Designing a minibinder against a histidine kinase

Our target is a histidine kinase from Gammaproteobacteria, possibly just one domain of it: MRGAMATPTRTLLLVDCDPHTEATLCKSLHRLGIATATLQRDQGDTSLDVIALIVELDQFESPDLLARARVSGLPIIALSHHETLSQIQCAMRMGATAMLNKPITQSSVYTTLMMAQGLRNRLTVLENTNEDLSTKLQARHLIAKAVARLMIDCTIDEHEAFERIRTLSMKLNQSIESICQDIECHTQLMRRRS

We start from this 88-residue minibinder: MKDLSPSSFKLLFKLFRALNGAFLLYLLENGDDFTPDDFEDIFEDFFKSNELTDEARKELGDEFADEFFKEMREQYFDEMDRYFRRRR

Here is the predicted structure of the unmutated complex.
Amino acid sequence: MRGAMATPTRTLLLVDCDPHTEATLCKSLHRLGIATATLQRDQGDTSLDVIALIVELDQFESPDLLARARVSGLPIIALSHHETLSQIQCAMRMGATAMLNKPITQSSVYTTLMMAQGLRNRLTVLENTNEDLSTKLQARHLIAKAVARLMIDCTIDEHEAFERIRTLSMKLNQSIESICQDIECHTQLMRRRS
Amino acid sequence: MKDLSPSSFKLLFKLFRALNGAFLLYLLENGDDFTPDDFEDIFEDFFKSNELTDEARKELGDEFADEFFKEMREQYFDEMDRYFRRRR
Repeated sequence: MRGAMATPTRTLLLVDCDPHTEATLCKSLHRLGIATATLQRDQGDTSLDVIALIVELDQFESPDLLARARVSGLPIIALSHHETLSQIQCAMRMGATAMLNKPITQSSVYTTLMMAQGLRNRLTVLENTNEDLSTKLQARHLIAKAVARLMIDCTIDEHEAFERIRTLSMKLNQSIESICQDIECHTQLMRRRS
Repeated sequence: MKDLSPSSFKLLFKLFRALNGAFLLYLLENGDDFTPDDFEDIFEDFFKSNELTDEARKELGDEFADEFFKEMREQYFDEMDRYFRRRR
């Protein structure tokens, strides 16, 4: 009987980490009973049978792996040297749900991993039903709201409003859906202030 | 403050998205004739008391929140300035 498949050692993937960081993380995680695997610069066919990713922001060169992890709903923990705004923005753009700063402690790794995994799991459960259809309908709804707002605020037609969003999307290299989501987040915040 | 908790990170993520939305909306409404003063006005208006900034001050403390907002302003100005000054 191969009980390893029923209760396998949990594995955490270390992405683009420098050797010192890898050693520190491996040591801390192994004390918690968590196995580690590593990946550098998208090299290798890495299994996503892992509980989370830790991604080093300063040396990040694995966009393909990150895209696969986001599709799979894996928690992403960003690791940085300093909590600068630039690094927090980078972490948020890559879809990180948690952030760790160097120097790393065993308690901070454990706490961050557990909370990030729990948050990602709750998001995954919420996303599972009607994922494709719900995602497409939500995107259409967000775009329609942004277009309608521009039509009213700027007294322009639907075509011009959408073209402005599309042009800004290309200029900023940000998807139309993401732009419209950011607009909606701001709109909802400002309406609550009144 | 060495490590951000997941709840603190989620809060800062919401702030970032909402602020980004403010600038995106302004750009969509007003086009490329943005000035640095326009960004200052948007930033100041956004960081007046609101649900998210109040929550950030409570969770992170006034001193850390103010420093974070100051760094956000500086980085955002630098990025926007690069985007809109690279015309030739």

Nothing here comes from measurement; every structure and outcome is predicted.

We first examine binding for the mutant L28W+Q75F, and the predicted result is a large loss relative to the template, our best design so far. The binder's L28 nestles among target L150, R164, I165 and L168, while its Q75 rests on target L85. After the replacements, the binder cannot be placed reliably. Tryptophan may be too bulky here, though either change could be responsible.

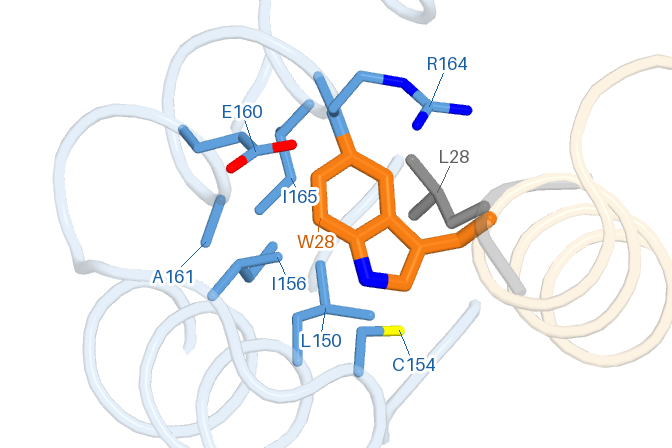
L28W near target L150, R164 and I165, with the old side chain gray, the new one orange and target residues blue. Dashes in these pictures mark polar contacts in a single prediction; the discussion ignores those that don't recur across predictions.

Next, K2E+L28Q strongly disfavors binding in the prediction. The binder's K2 only grazes target E83, so suspicion falls on position 28, where a polar amide would face a largely greasy patch. No dependable complex emerges to confirm that.

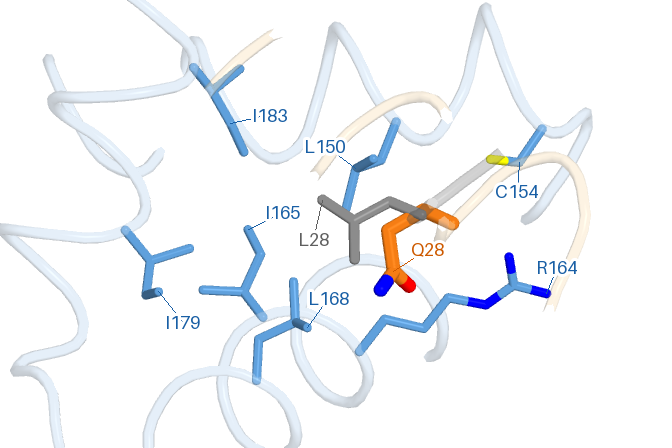
L28Q among target L150, I165 and L168.

D3N+P6E is likely neutral for predicted binding, and we keep the template. The binder shifts, losing the hydrogen bond from D3 to target S108 and the packing of P6 on target M115. Neither new residue finds a lasting partner, which suggests those contacts contribute little.

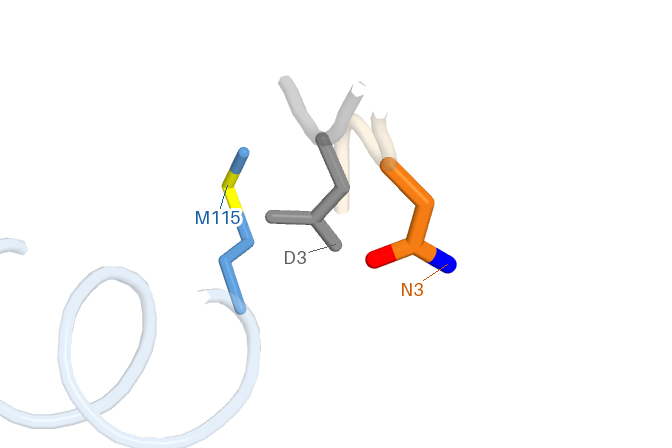
D3N with target M115, the old binder laid onto the new pose.

R17S+N20K probably leaves the binder holding on more tightly, as modelled. The long R17 reaches target S178, Q181 and C185 and forms a salt bridge with D182. Serine keeps the C185 contact and hydrogen bonds to D182, while position 20 loses its own hydrogen bond but still lies against that aspartate, now with a complementary charge. The binder also shifts, bringing its S49 to target R193 and its E55 to target R192. We cannot divide the credit, and both replacements enter the template.

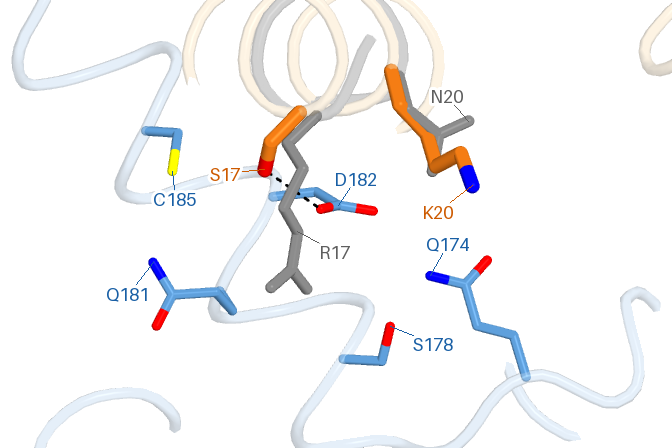
R17S+N20K beside target S178, Q181, D182 and C185.

The mutant L24Y behaves as an improved binder in the prediction, and we carry it forward. Leucine touches target I179 and D182; tyrosine keeps both and adds L168, L172 and I183. The broad ring seems to cover this hydrophobic surface more fully, outweighing a lost hydrogen bond between the binder's S49 backbone and target R193.

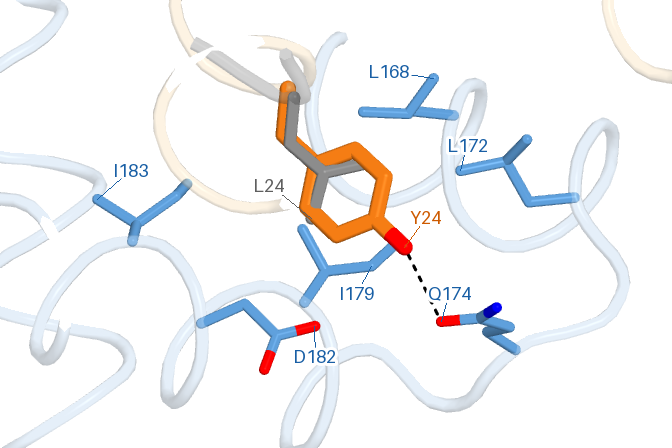
L24Y among target L168, L172, I179, D182 and I183.

When we examine A22V+Y24G, the computed result is a large loss, with no trustworthy complex. Glycine removes the whole ring we just gained and tends to weaken a helix. Valine, meanwhile, adds a branch where the binder's A22 meets target H186. Either could hurt.

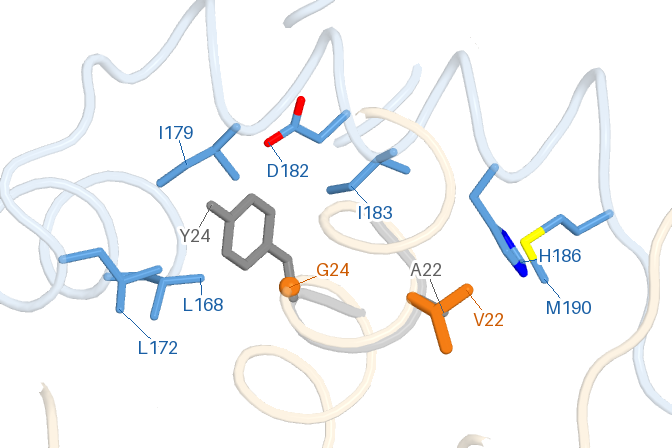
A22V+Y24G with target L168, I179, I183 and H186.

K20Y+Y24F is also predicted to disfavor binding sharply. In the current template, K20 forms a salt bridge with target D182, which tyrosine cannot supply. Phenylalanine keeps the ring at binder position 24 and drops only the hydroxyl. The lost charge is the likelier cause, but we have no reliable structure to inspect.

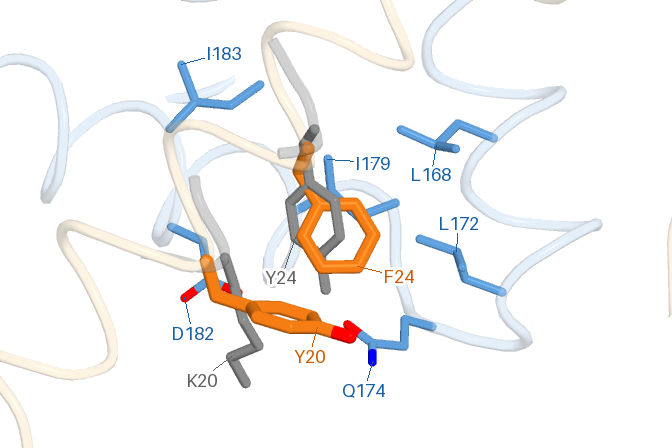
K20Y+Y24F laid onto the earlier design's pose, near target L172, Q174 and D182.

Relative to the template, E29Q+R87E is expected to be neutral. On paper it looks attractive: glutamine turns a like-charge encounter with target D153 into a hydrogen bond, and the binder's previously idle position 87 gains a salt bridge to target K171. The contacts don't explain the lack of benefit, and neither replacement is kept.

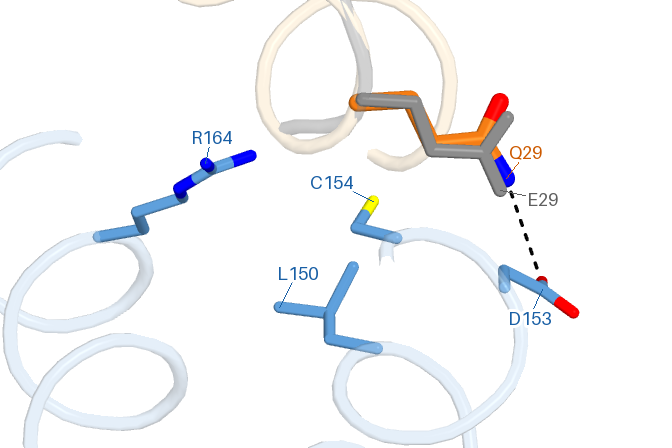
E29Q beside target D153 and C154.

K20E+L25F probably leaves binding much weaker, and the prediction settles on no convincing arrangement. Glutamate would set a negative charge against target D182. Phenylalanine may also crowd the space that the binder's L25 occupies between target R149, I183 and H186.

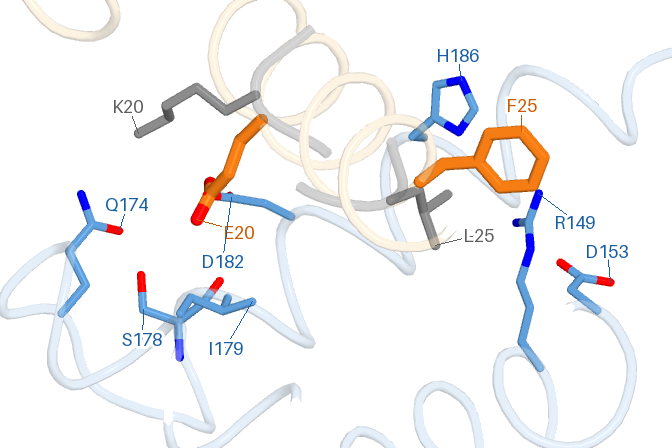
K20E+L25F laid onto the earlier design's pose, near target R149, D182 and H186.

The mutant A18G+Y83K comes out as a better predicted binder and becomes our template. The binder's A18 rests on target C185, whereas glycine only skims that helix. At position 83, packing on target K171 and L172 gives way to a hydrogen bond from lysine to the L172 backbone. The binder's M80 and F84 now settle on target L172, and its S49 on target M190, although its R86 loses a hydrogen bond to the backbone of target K171. Shedding bulk may let the helices seat better, but we cannot say which replacement matters.

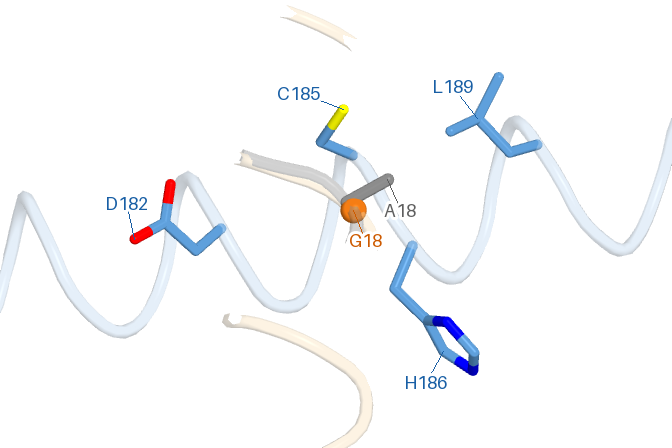
A18G facing target D182, C185, H186 and L189.

For L28W+F84W, predicted binding shows a large loss against the template. W28 keeps leucine's partners and even reaches target I183, but W84 gives up target L172. Despite some new contacts elsewhere, the binder's Y24, L27 and E29 lose target I183, L168 and C154, respectively. It appears that a bigger residue can touch more while displacing its neighbours.

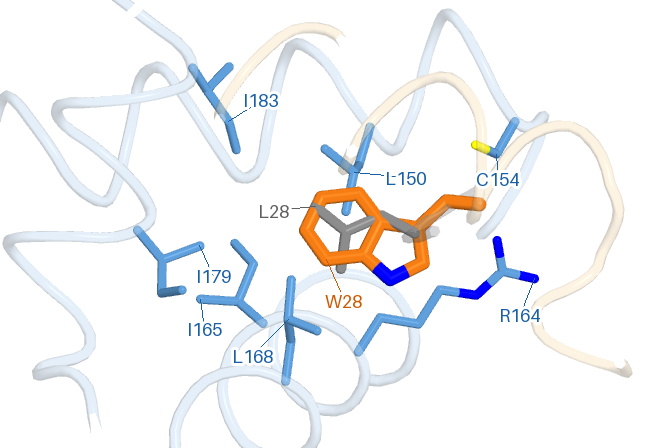
L28W among target L150, R164, I165, L168 and I183.

S49N, in the binder's second helix, has a neutral influence on computed binding. Serine rests against target M190, while asparagine merely brushes M190 and R193. This contact seems dispensable, and the template stays as it is.

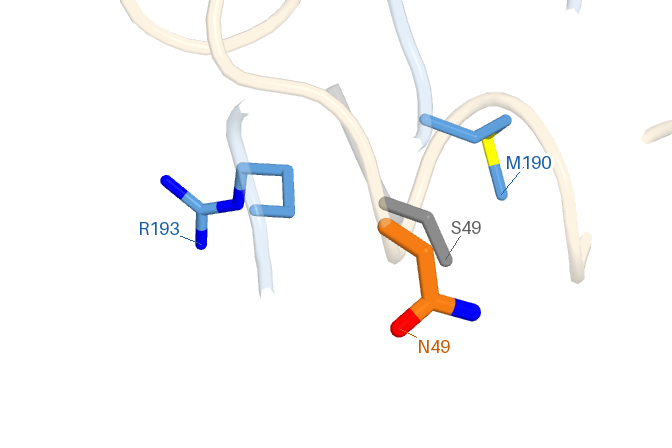
S49N near target M190 and R193.

G18N is likely very detrimental to binding, according to the prediction. Asparagine contacts target C185 and L189 and hydrogen bonds to the H186 backbone. Yet the binder's S17, L25 and S49 come away from target C185, H186 and M190, respectively. Since alanine and glycine are both tolerated, we can infer that the larger side chain acts as a wedge.

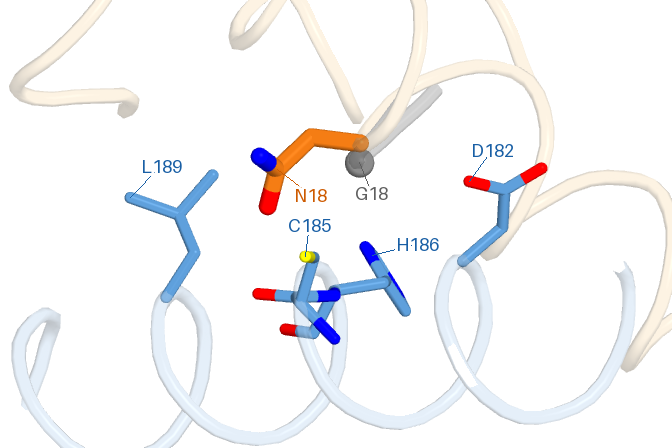
G18N against target C185, H186 and L189.

We can expect K20F+L27Y to leave the binder attached far less tightly, with no well-defined complex. Phenylalanine removes the charge paired with target D182, and tyrosine puts a larger ring where the binder's L27 leans on target L168. Both may contribute.

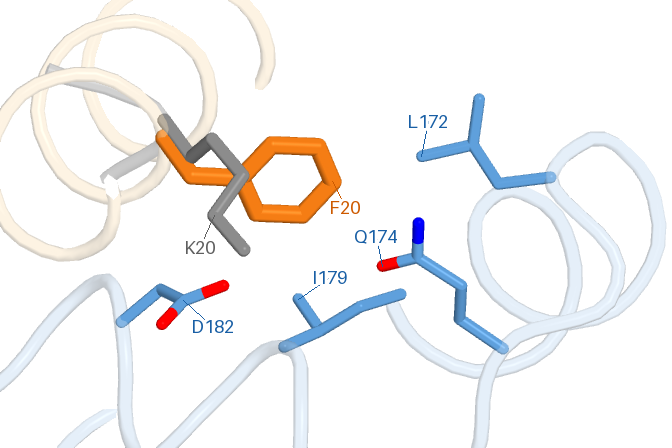
K20F laid onto the earlier design's pose, near target Q174, I179 and D182.

The mutant G21E+D32Y behaves as a badly compromised binder in the modelling. The binder's G21 lightly touches target D182, I183 and H186. Glutamate there finds a salt bridge to target R149 and hydrogen bonds to the target backbone, but the binder shifts, separating its S17, A22 and Y24 from target D182, H186 and L168, respectively. Tyrosine also forfeits the salt bridge from binder D32 to target K171. The new contacts apparently cannot repay these losses.

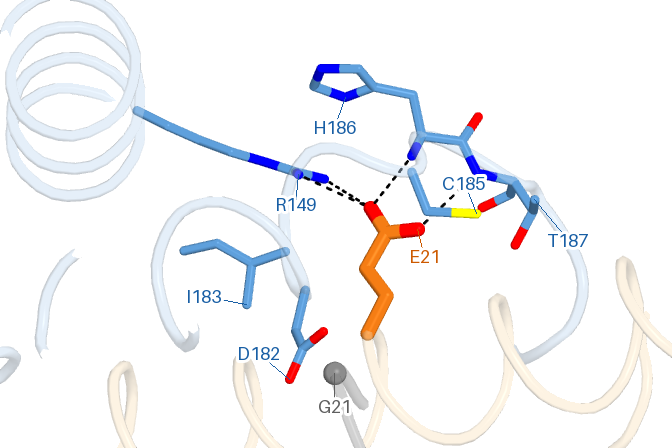
G21E with target R149, I183, C185, H186 and T187.

Turning to binding by L28Y+E29M, we find another large predicted loss and no credible placement. Methionine replaces a glutamate that lies against target C154, while tyrosine brings bulk and a hydroxyl to the patch around target L150 and I165. Every mutant lacking L28 has fared badly, suggesting a snug fit for leucine, although each carried a second replacement.

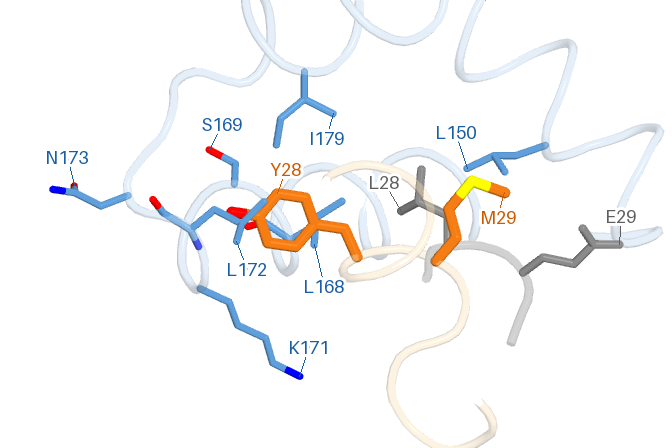
L28Y+E29M laid onto the earlier design's pose, with target L150, L168, K171 and L172.

K20L on its own strongly disfavors predicted binding, leaving the binder's position uncertain. Leucine offers hydrocarbon for packing but cannot form lysine's salt bridge to target D182. This is our cleanest evidence that binder position 20 needs a polar partner for that aspartate, as the original asparagine also was.

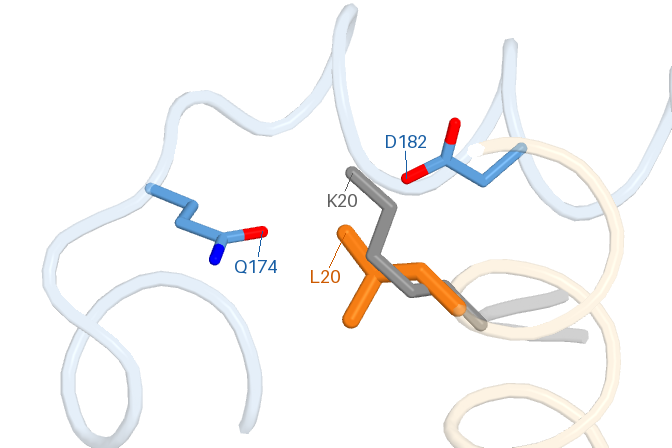
K20L laid onto the earlier design's pose, beside target Q174 and D182.

Our best design therefore carries R17S+A18G+N20K+L24Y+Y83K. It has a confidently modelled interface and is predicted to bind far better than the starting design. Here is its sequence: MKDLSPSSFKLLFKLFSGLKGAFYLYLLENGDDFTPDDFEDIFEDFFKSNELTDEARKELGDEFADEFFKEMREQYFDEMDRKFRRRR

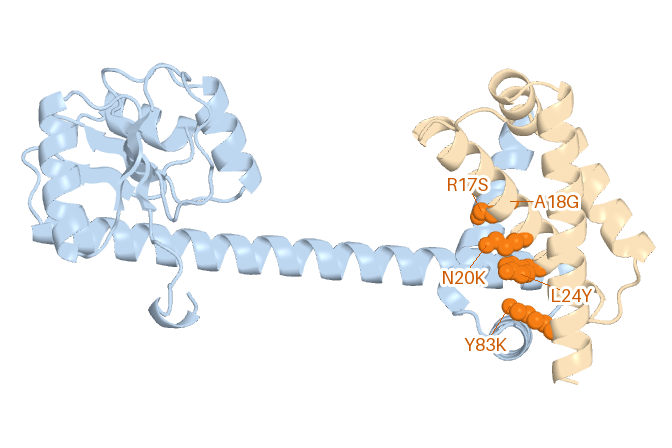
The whole final complex, with the target pale blue, the binder pale orange and side chains that differ from the start as orange spheres.

So what does this target want? The predictions favor a binder whose first helix carries the interface, with lysine at 20 and serine at 17 engaging target D182. They favor tyrosine at 24, covering target L168, L172, I179 and I183 and, in the final complex, hydrogen bonding to Q174. Leucines at binder positions 25, 27 and especially 28, along with D32 opposite target K171, appear worth keeping, though that evidence comes from paired replacements. Around this core, the binder's M80, K83 and F84 gather on target L172, and its F46, N50 and L52 on target L189.

The predictions also favor very small residues at binder positions 18, 21 and 22, where the helices approach closely, with the clearest case at 18. They argue against hydrophobic or acidic residues at 20, removing the ring at 24, and aromatic or polar residues at 28. Above all, they warn us against a larger side chain that wins contacts of its own by lifting its neighbours off the target.